The starting design is a 73-residue minibinder that lays its first helix across a DUF3846 domain-containing protein from Eubacteriales, with support from its second and third helices.

Target: MTRCILIEPHKDAQIIFLEDTTYKTILSIIKGMIGRTPVAGMPNFYILADDEFLYKEGLEFNRRLDNYLFYGTLLVVNEDPDDPEAEGYISLTDEQVEWTMQNLGKAPDPSETPTEQEKMDYLKGAVSFYSF

Starting design: GKRRLKQLYRYILYLIVEGKREGESPEILDQLADLADRVRDMYGRVERGEASEAEASRAADAYIAELHAIMAQ

Predicted starting complex, target first:
């Protein structure tokens, strides 16, 4: 059993325990192209989200963190520092859980939903460093 | 490589969203959607080990050239 945190739109963050954290299991939760967002000062700590949900119609806003906007279901995970190329994750530490609950724990008020212009500015910023 | 395909896919998706908002022609949007689908399919093949990083790099270069041709219309 692996301790993770599940964050669904409009819900408070929930501690969950997964039987495994294989790619197939994570994909069944995220349901799309899995993206990993690191957090400064938190090694091996990632927020997983569907990278396609940023562009899909009907995506529900979930959380803000610093200058990031997260849409859709989020899964917070801890990468094994001894095997970072493994397909699985290990349990979140107590520190990682505490940080998550403090920073992402509460569902935002509906008035905190980004405007369409704010969403477009975020999307533009997110891709602006690609060289094409 | 695989990373470049993912970045390209996200960029094309942004162009589709922006184009729909700004009233871009349906023909251009259809071409972008088709290209995005092909980039995503190639990314998936690399992720499953069915294509190499070298194949991914060559494909990315070709897809980028297609993107430029689409946007130049």
């Amino acid at each position: 059993m692996t301790r993770c945190i599940l964050i669904e739109p409009h819900k408070d963050a929930q501690i969950i325990f997964l039987e495994d954290t294989t790619y197939k299991t994570i994909l069944s939760i995220i349901k799309g192209m899995i993206g990993r967002t690191p957090v400064a000062g938190m090694p091996n700590f990632y927020i997983l989200a569907d990278d396609e949900f940023l562009y899909k119609e009907g995506l529900e806003f979930n959380r803000r963190l610093d200058n990031y906007l997260f849409y859709g279901t989020l899964l917070v995970v801890n990468e094994d520092p001894d095997d970072p190329e493994a397909e699985g994750y290990i349990s979140l530490t107590d520190e990682q859980v505490e940080w998550t609950m403090q920073n992402l724990g509460k569902a935002p008020d509906p008035s905190e939903t980004p405007t369409e212009q704010e969403k477009m500015d975020y999307l533009k910023g997110a891709v602006s460093f690609y060289s094409f | 490589g695989k990373r470049r395909l993912k970045q390209l896919y996200r960029y094309i998706l942004y162009l589709i969203v922006e184009g729909k908002r700004e009233g871009e022609s349906p023909e251009i949007l259809d071409q972008l959607a088709d290209l995005a689908d092909r980039v995503r399919d190639m990314y998936g093949r690399v992720e499953r080990g069915e294509a190499s990083e070298a194949e991914a790099s060559r494909a990315a270069d070709a897809y980028i050239a297609e993107l430029h041709a689409i946007m130049a219309q």

Helix 1 runs from the target's Met33, Asp51 and Glu52, past Tyr55, to the target helix bearing Met120 and Val127. Several binder side chains gather around target Tyr130 and Phe132. All structures and binding effects described here are computed, not measured. Edits are always to the binder, and each design is compared with the parent, the best design so far.

## Design 1

Lys6→Glu, Tyr14→Phe and Val17→Gly are made together. Lys6 forms a salt bridge with target Asp51 and a hydrogen bond to the Ile34 backbone; Tyr14 rests on target Leu123, Lys124 and Val127, and Val17 on Tyr55 and Met120. The design is far inferior by the score, with no reliable binding pose. Charge repulsion at Asp51 and a helix-weakening glycine are both plausible causes.

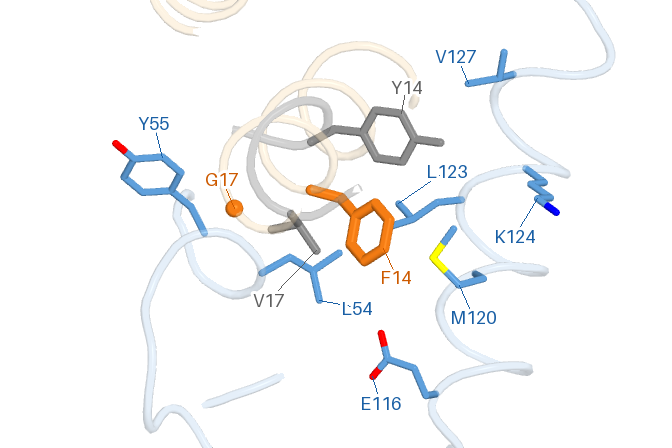
Tyr14→Phe and Val17→Gly near target Tyr55, Met120, Leu123 and Val127, with old side chains gray, new ones orange and target residues blue. Dashes in these pictures mark polar contacts in a single prediction; the text goes by what most predictions agree on, which may be fewer bonds.

## Design 2

Tyr14→Phe alone removes the hydroxyl from the ring lying on target Leu123, Lys124 and Val127. The score is essentially unchanged. Phenylalanine keeps these contacts and adds target Met120, suggesting that the ring does the work.

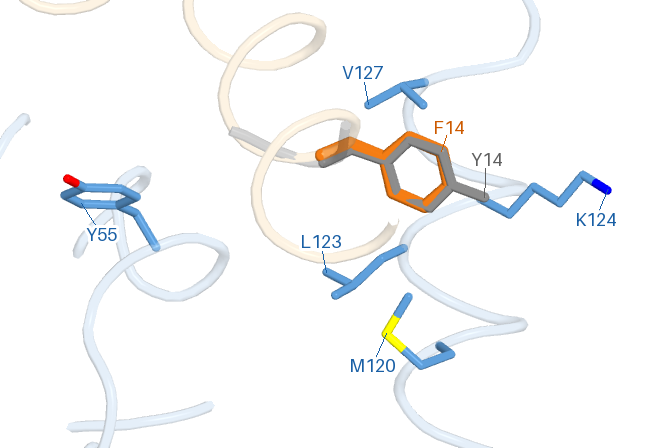
Tyr14→Phe beside target Met120, Leu123, Lys124 and Val127.

## Design 3

Tyr9→Leu replaces a ring that contacts target Met33 and hydrogen-bonds to Glu52. The design scores level with the parent. Leucine retains only Met33, but binder Leu13 now meets target Glu52, perhaps compensating.

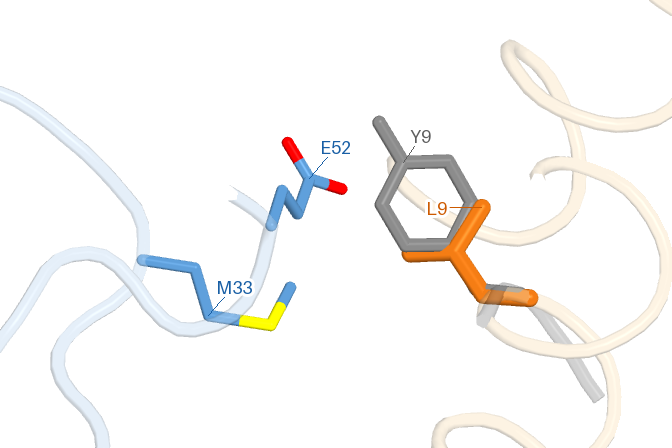
Tyr9→Leu beside target Met33 and Glu52.

## Design 4

Gln7→Asn and Leu8→Trp accompany Tyr14→Phe. The original residues touch target Tyr130, Phe132 and the Leu123–Val127 stretch, respectively. By the score this combination is inferior, and its placement is uncertain. Since Phe14 alone is tolerated, suspicion falls on the shorter asparagine, the bulky tryptophan or both.

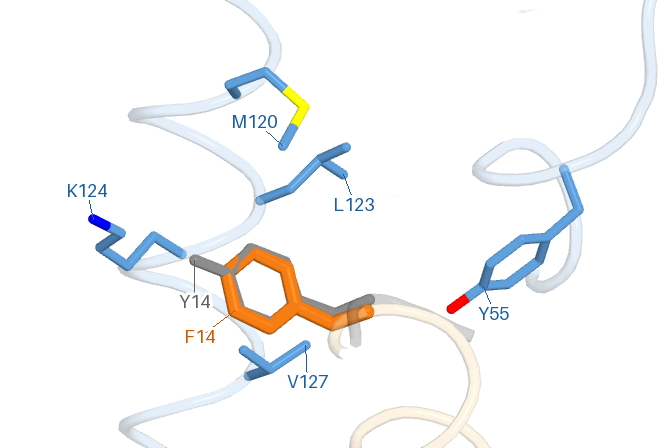
Tyr14→Phe near target Tyr55, Met120, Leu123 and Val127.

## Design 5

The edits are Arg10→Ile, Glu18→Ala and Arg21→Lys. Arg10 lies against target Tyr55 and hydrogen-bonds to Tyr130, Glu18 grazes target Met120, and Arg21 contacts Met120 and hydrogen-bonds to Gln117. The result is superior by the score and becomes the parent. Ile10 sits against target Asp51 and Tyr130, while Ala18 and Lys21 make only glancing contact. A compact hydrophobic residue may suit the space beside Tyr130, though no edit is tested separately.

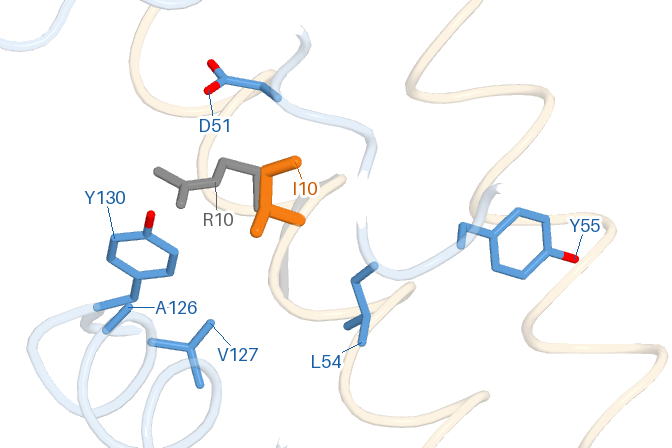
Arg10→Ile among target Asp51, Leu54, Tyr55 and Tyr130.

## Design 6

Gln7→Leu puts a hydrocarbon side chain where glutamine meets target Tyr130. This design is inferior by the score. Leu7 and binder His68 gain contact with target Phe132, but Arg4 loses its hold on target Ser131 and Phe132, and Ile10 leaves Asp51. The branched side chain may unsettle its neighbours.

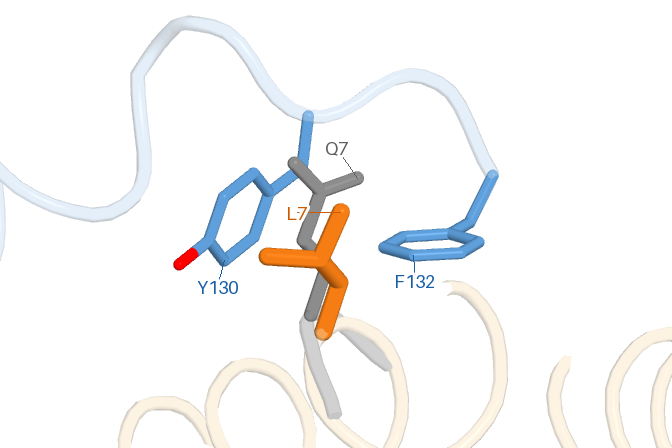
Gln7→Leu beside target Tyr130 and Phe132.

## Design 7

Arg40→Leu alters a helix 2 residue that touches target Met33 and forms a salt bridge with Glu52. The score marks it as inferior. Leucine only brushes Met33, probably lacking both the reach and the charge this acidic site favors.

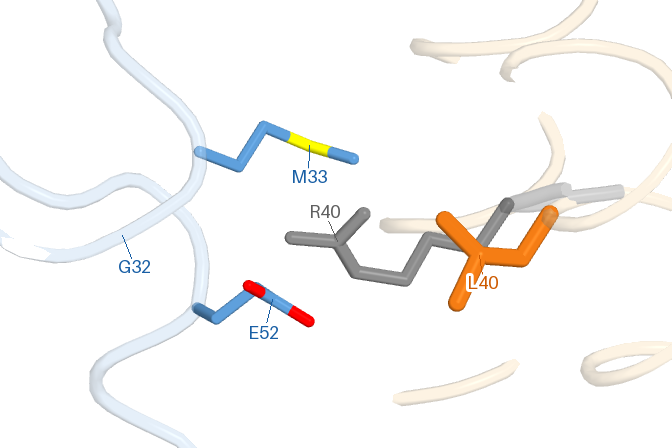
Arg40→Leu near target Gly32, Met33 and Glu52.

## Design 8

Lys21→Phe exchanges a lysine that lightly touches target Gln117 and Met120 for a ring. The score hardly moves. Phe21 merely skims Gln117, apparently finding nothing to bury itself against; elsewhere, Gln7 gains target Phe132.

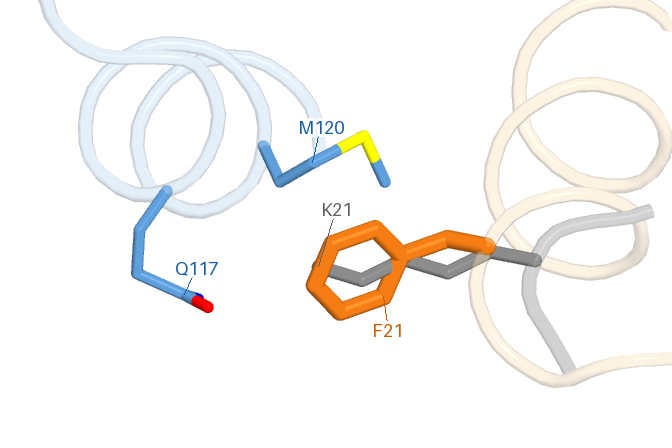
Lys21→Phe near target Gln117 and Met120.

## Design 9

Leu8→Tyr enlarges a side chain resting on target Phe132. Design and parent are comparable by the score. Tyrosine keeps that contact while Arg4 loses target Ser131 and Phe132, so the extra bulk seems to bring no net benefit.

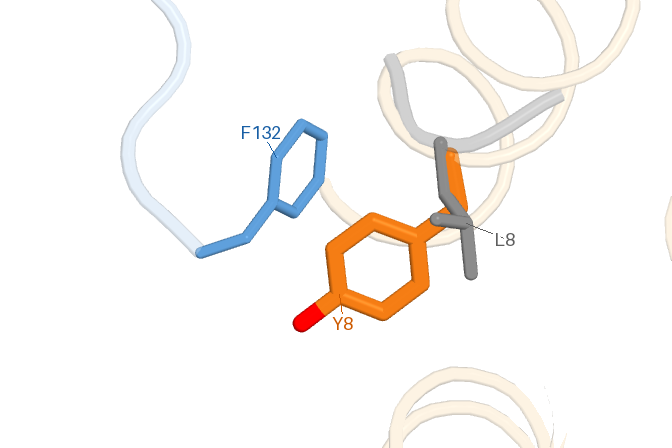
Leu8→Tyr beside target Phe132.

## Design 10

Leu67→Phe changes a helix 3 residue with no persistent target contact. The design proves superior by the score and is carried forward. Phe67 also stays clear of the target, yet Gln7 gains target Phe132, Tyr11 gains Tyr130 and Lys21 gains Glu116, while Arg4 loses its packing on Phe132. The ring may act indirectly, adjusting how the binder's helices sit together.

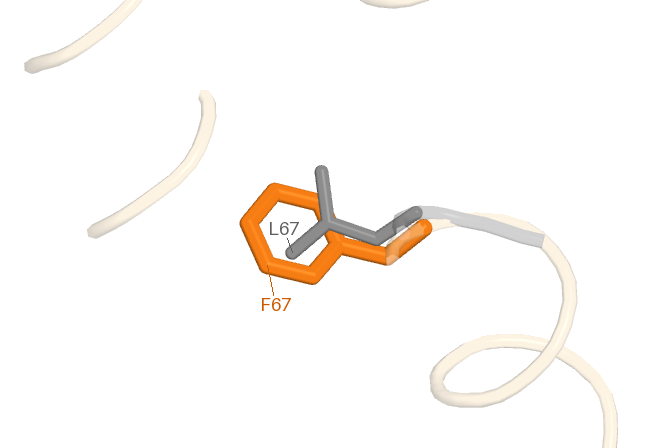
Leu67→Phe, with no target residue close enough to be drawn.

## Design 11

Arg4→Thr shortens a residue that now only grazes target Ser131 and Phe132. Superior by the score, this design becomes the parent. Thr4 touches Phe132 faintly, Arg40 gains packing against target Glu52, and Lys21 loses its salt bridge to Glu116. These shifts do not clearly explain the gain.

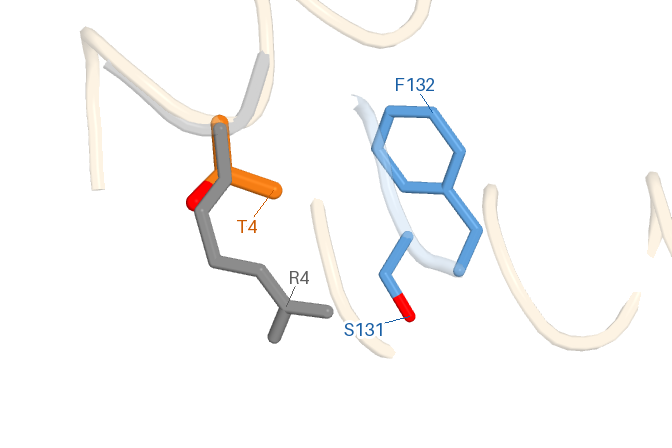
Arg4→Thr near target Ser131 and Phe132.

## Design 12

Glu47→Leu removes a charge in marginal contact with target Tyr23. The outcome is inferior by the score. Leucine gets no firmer grip on Tyr23, and although Lys21 regains its bridge to target Glu116, Arg40 stops packing against Met33 and Glu52, which may be the cost.

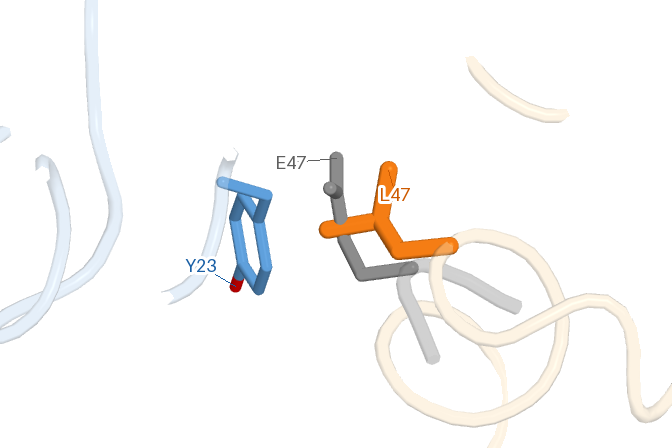
Glu47→Leu near target Tyr23.

## Design 13

Gln7→Glu adds a charge to the residue touching target Tyr130 and Phe132. The score shows no real difference. Glutamate keeps both contacts, though binder His68 loses its packing on Phe132. Given the leucine result, a long polar side chain seems to suit this position.

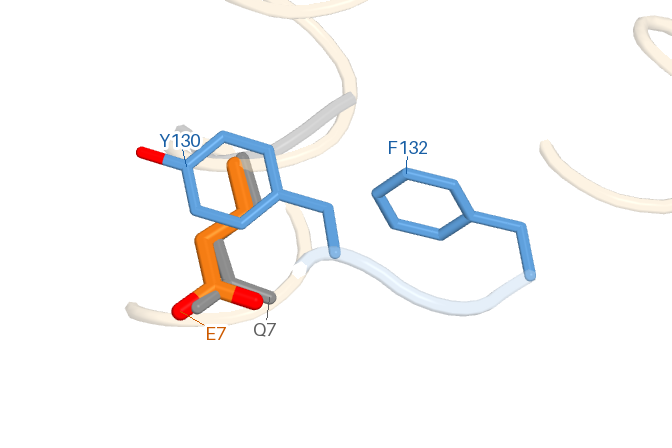
Gln7→Glu beside target Tyr130 and Phe132.

## Design 14

Tyr14→Phe is combined with Glu27→Ser, Ala33→Glu and Met42→Phe. Tyr14 covers target Met120, Leu123, Lys124 and Val127; the other three, in helix 2, have no lasting target contact. By the score the design is superior, and all four edits are kept. Phe14 additionally reaches target Leu54, Phe67 now meets Phe132, and Glu33 brushes Tyr55, while Ser27 and Phe42 remain off the interface. Closer hydrophobic packing may be responsible, but Tyr14→Phe was neutral earlier and no single edit can be credited.

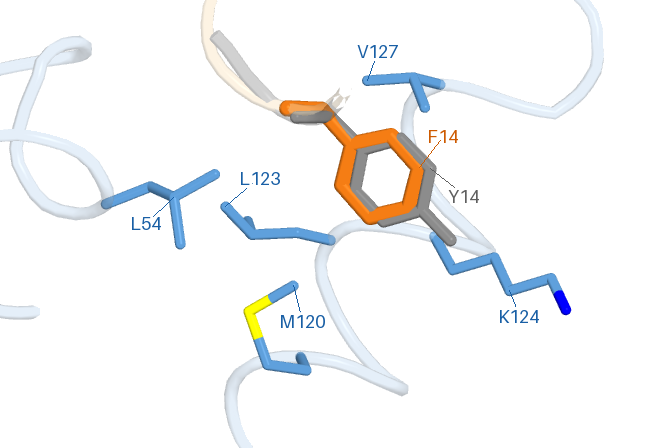
Tyr14→Phe among target Leu54, Met120, Leu123, Lys124 and Val127.

## Design 15

Glu33→Trp places a large ring where the binder just reaches target Tyr55. It comes out inferior by the score. Trp33 does settle against Tyr55, but Phe14 and Val17 lose target Leu54, and Phe67 loses Phe132. The ring may prop the binder away from more valuable contacts.

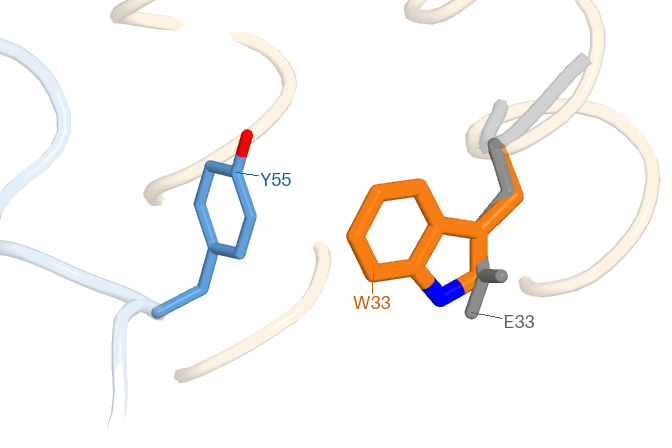
Glu33→Trp beside target Tyr55.

## Design 16

The edits are Tyr9→Phe, Ile16→Val, Glu47→Thr and Phe67→Leu. Tyr9 contacts target Met33 and hydrogen-bonds to Glu52, Ile16 grazes target Tyr55, Glu47 now rests on Tyr23, and Phe67 on Phe132. The score places this design as far inferior. Phe9 and Thr47 keep their packing, but the hydrogen bond disappears, and Val16 and Leu67 lose the target. Gln7, Phe14 and Arg40 also lose target Phe132, Leu54 and Met33, respectively. Undoing the favorable Leu67→Phe edit probably contributes, though the causes cannot be separated.

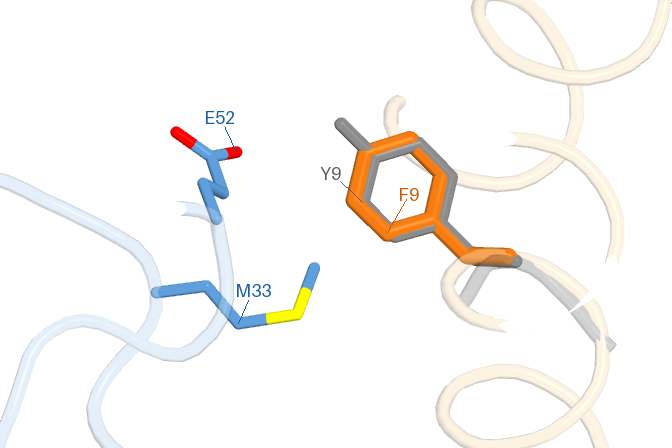
Tyr9→Phe beside target Met33 and Glu52.

## Design 17

His68→Leu replaces a residue that lies against target Phe132 and hydrogen-bonds to its backbone. Against the parent, it is inferior by the score. Leucine holds no target contact, Phe67 loses Phe132 and Phe14 loses Leu54. Histidine's polar ring likely helps anchor the target's terminal residue.

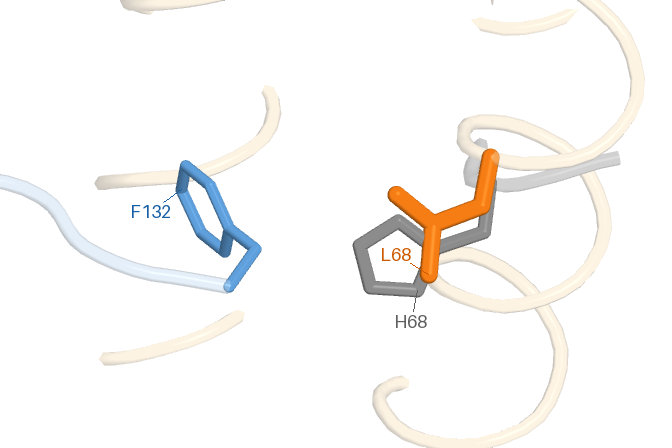
His68→Leu near target Phe132.

## The resulting design

Design 14 is the best overall, far superior to the start by the score and with a confidently predicted interface. It carries the edits of designs 5, 10, 11 and 14.

Final design: GKRTLKQLYIYILFLIVAGKKEGESPSILDQLEDLADRVRDFYGRVERGEASEAEASRAADAYIAEFHAIMAQ

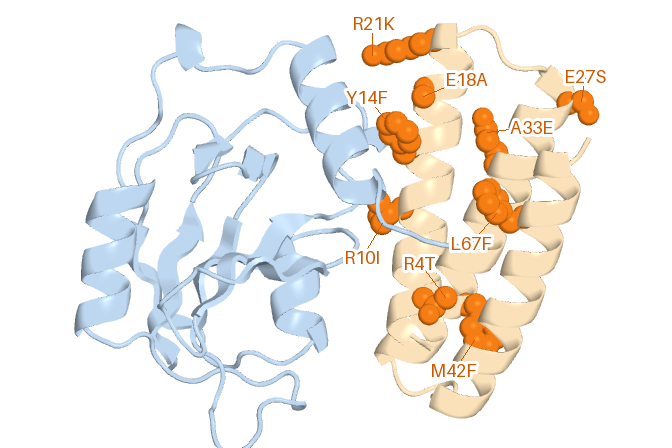
The final complex, with the target pale blue, the binder pale orange and side chains differing from the start as orange spheres.

The predictions favor a hydrophobic face on helix 1. Binder Ile10 and Tyr11 meet target Tyr130, while Leu13, Val17 and an aromatic ring at 14 cover the patch around target Leu54, Tyr55, Met120 and Val127. Target Phe132 is best surrounded, here by binder Leu8, Tyr11, Ile64 and Phe67, together with a long polar residue at 7 and a hydrogen-bonding histidine at 68. Target Asp51 and Glu52 are matched by positive charges at binder positions 6 and 40, with the evidence clearest for Arg40. Positions 8, 9 and 21 tolerate some substitution.

The predictions disfavor leucine in place of the polar residues at 7, 40, 47 and 68, tryptophan at 33, and the pairing of an acid at 6 with glycine at 17. Added hydrophobic contact is not expected to improve binding when it displaces the packing already in place.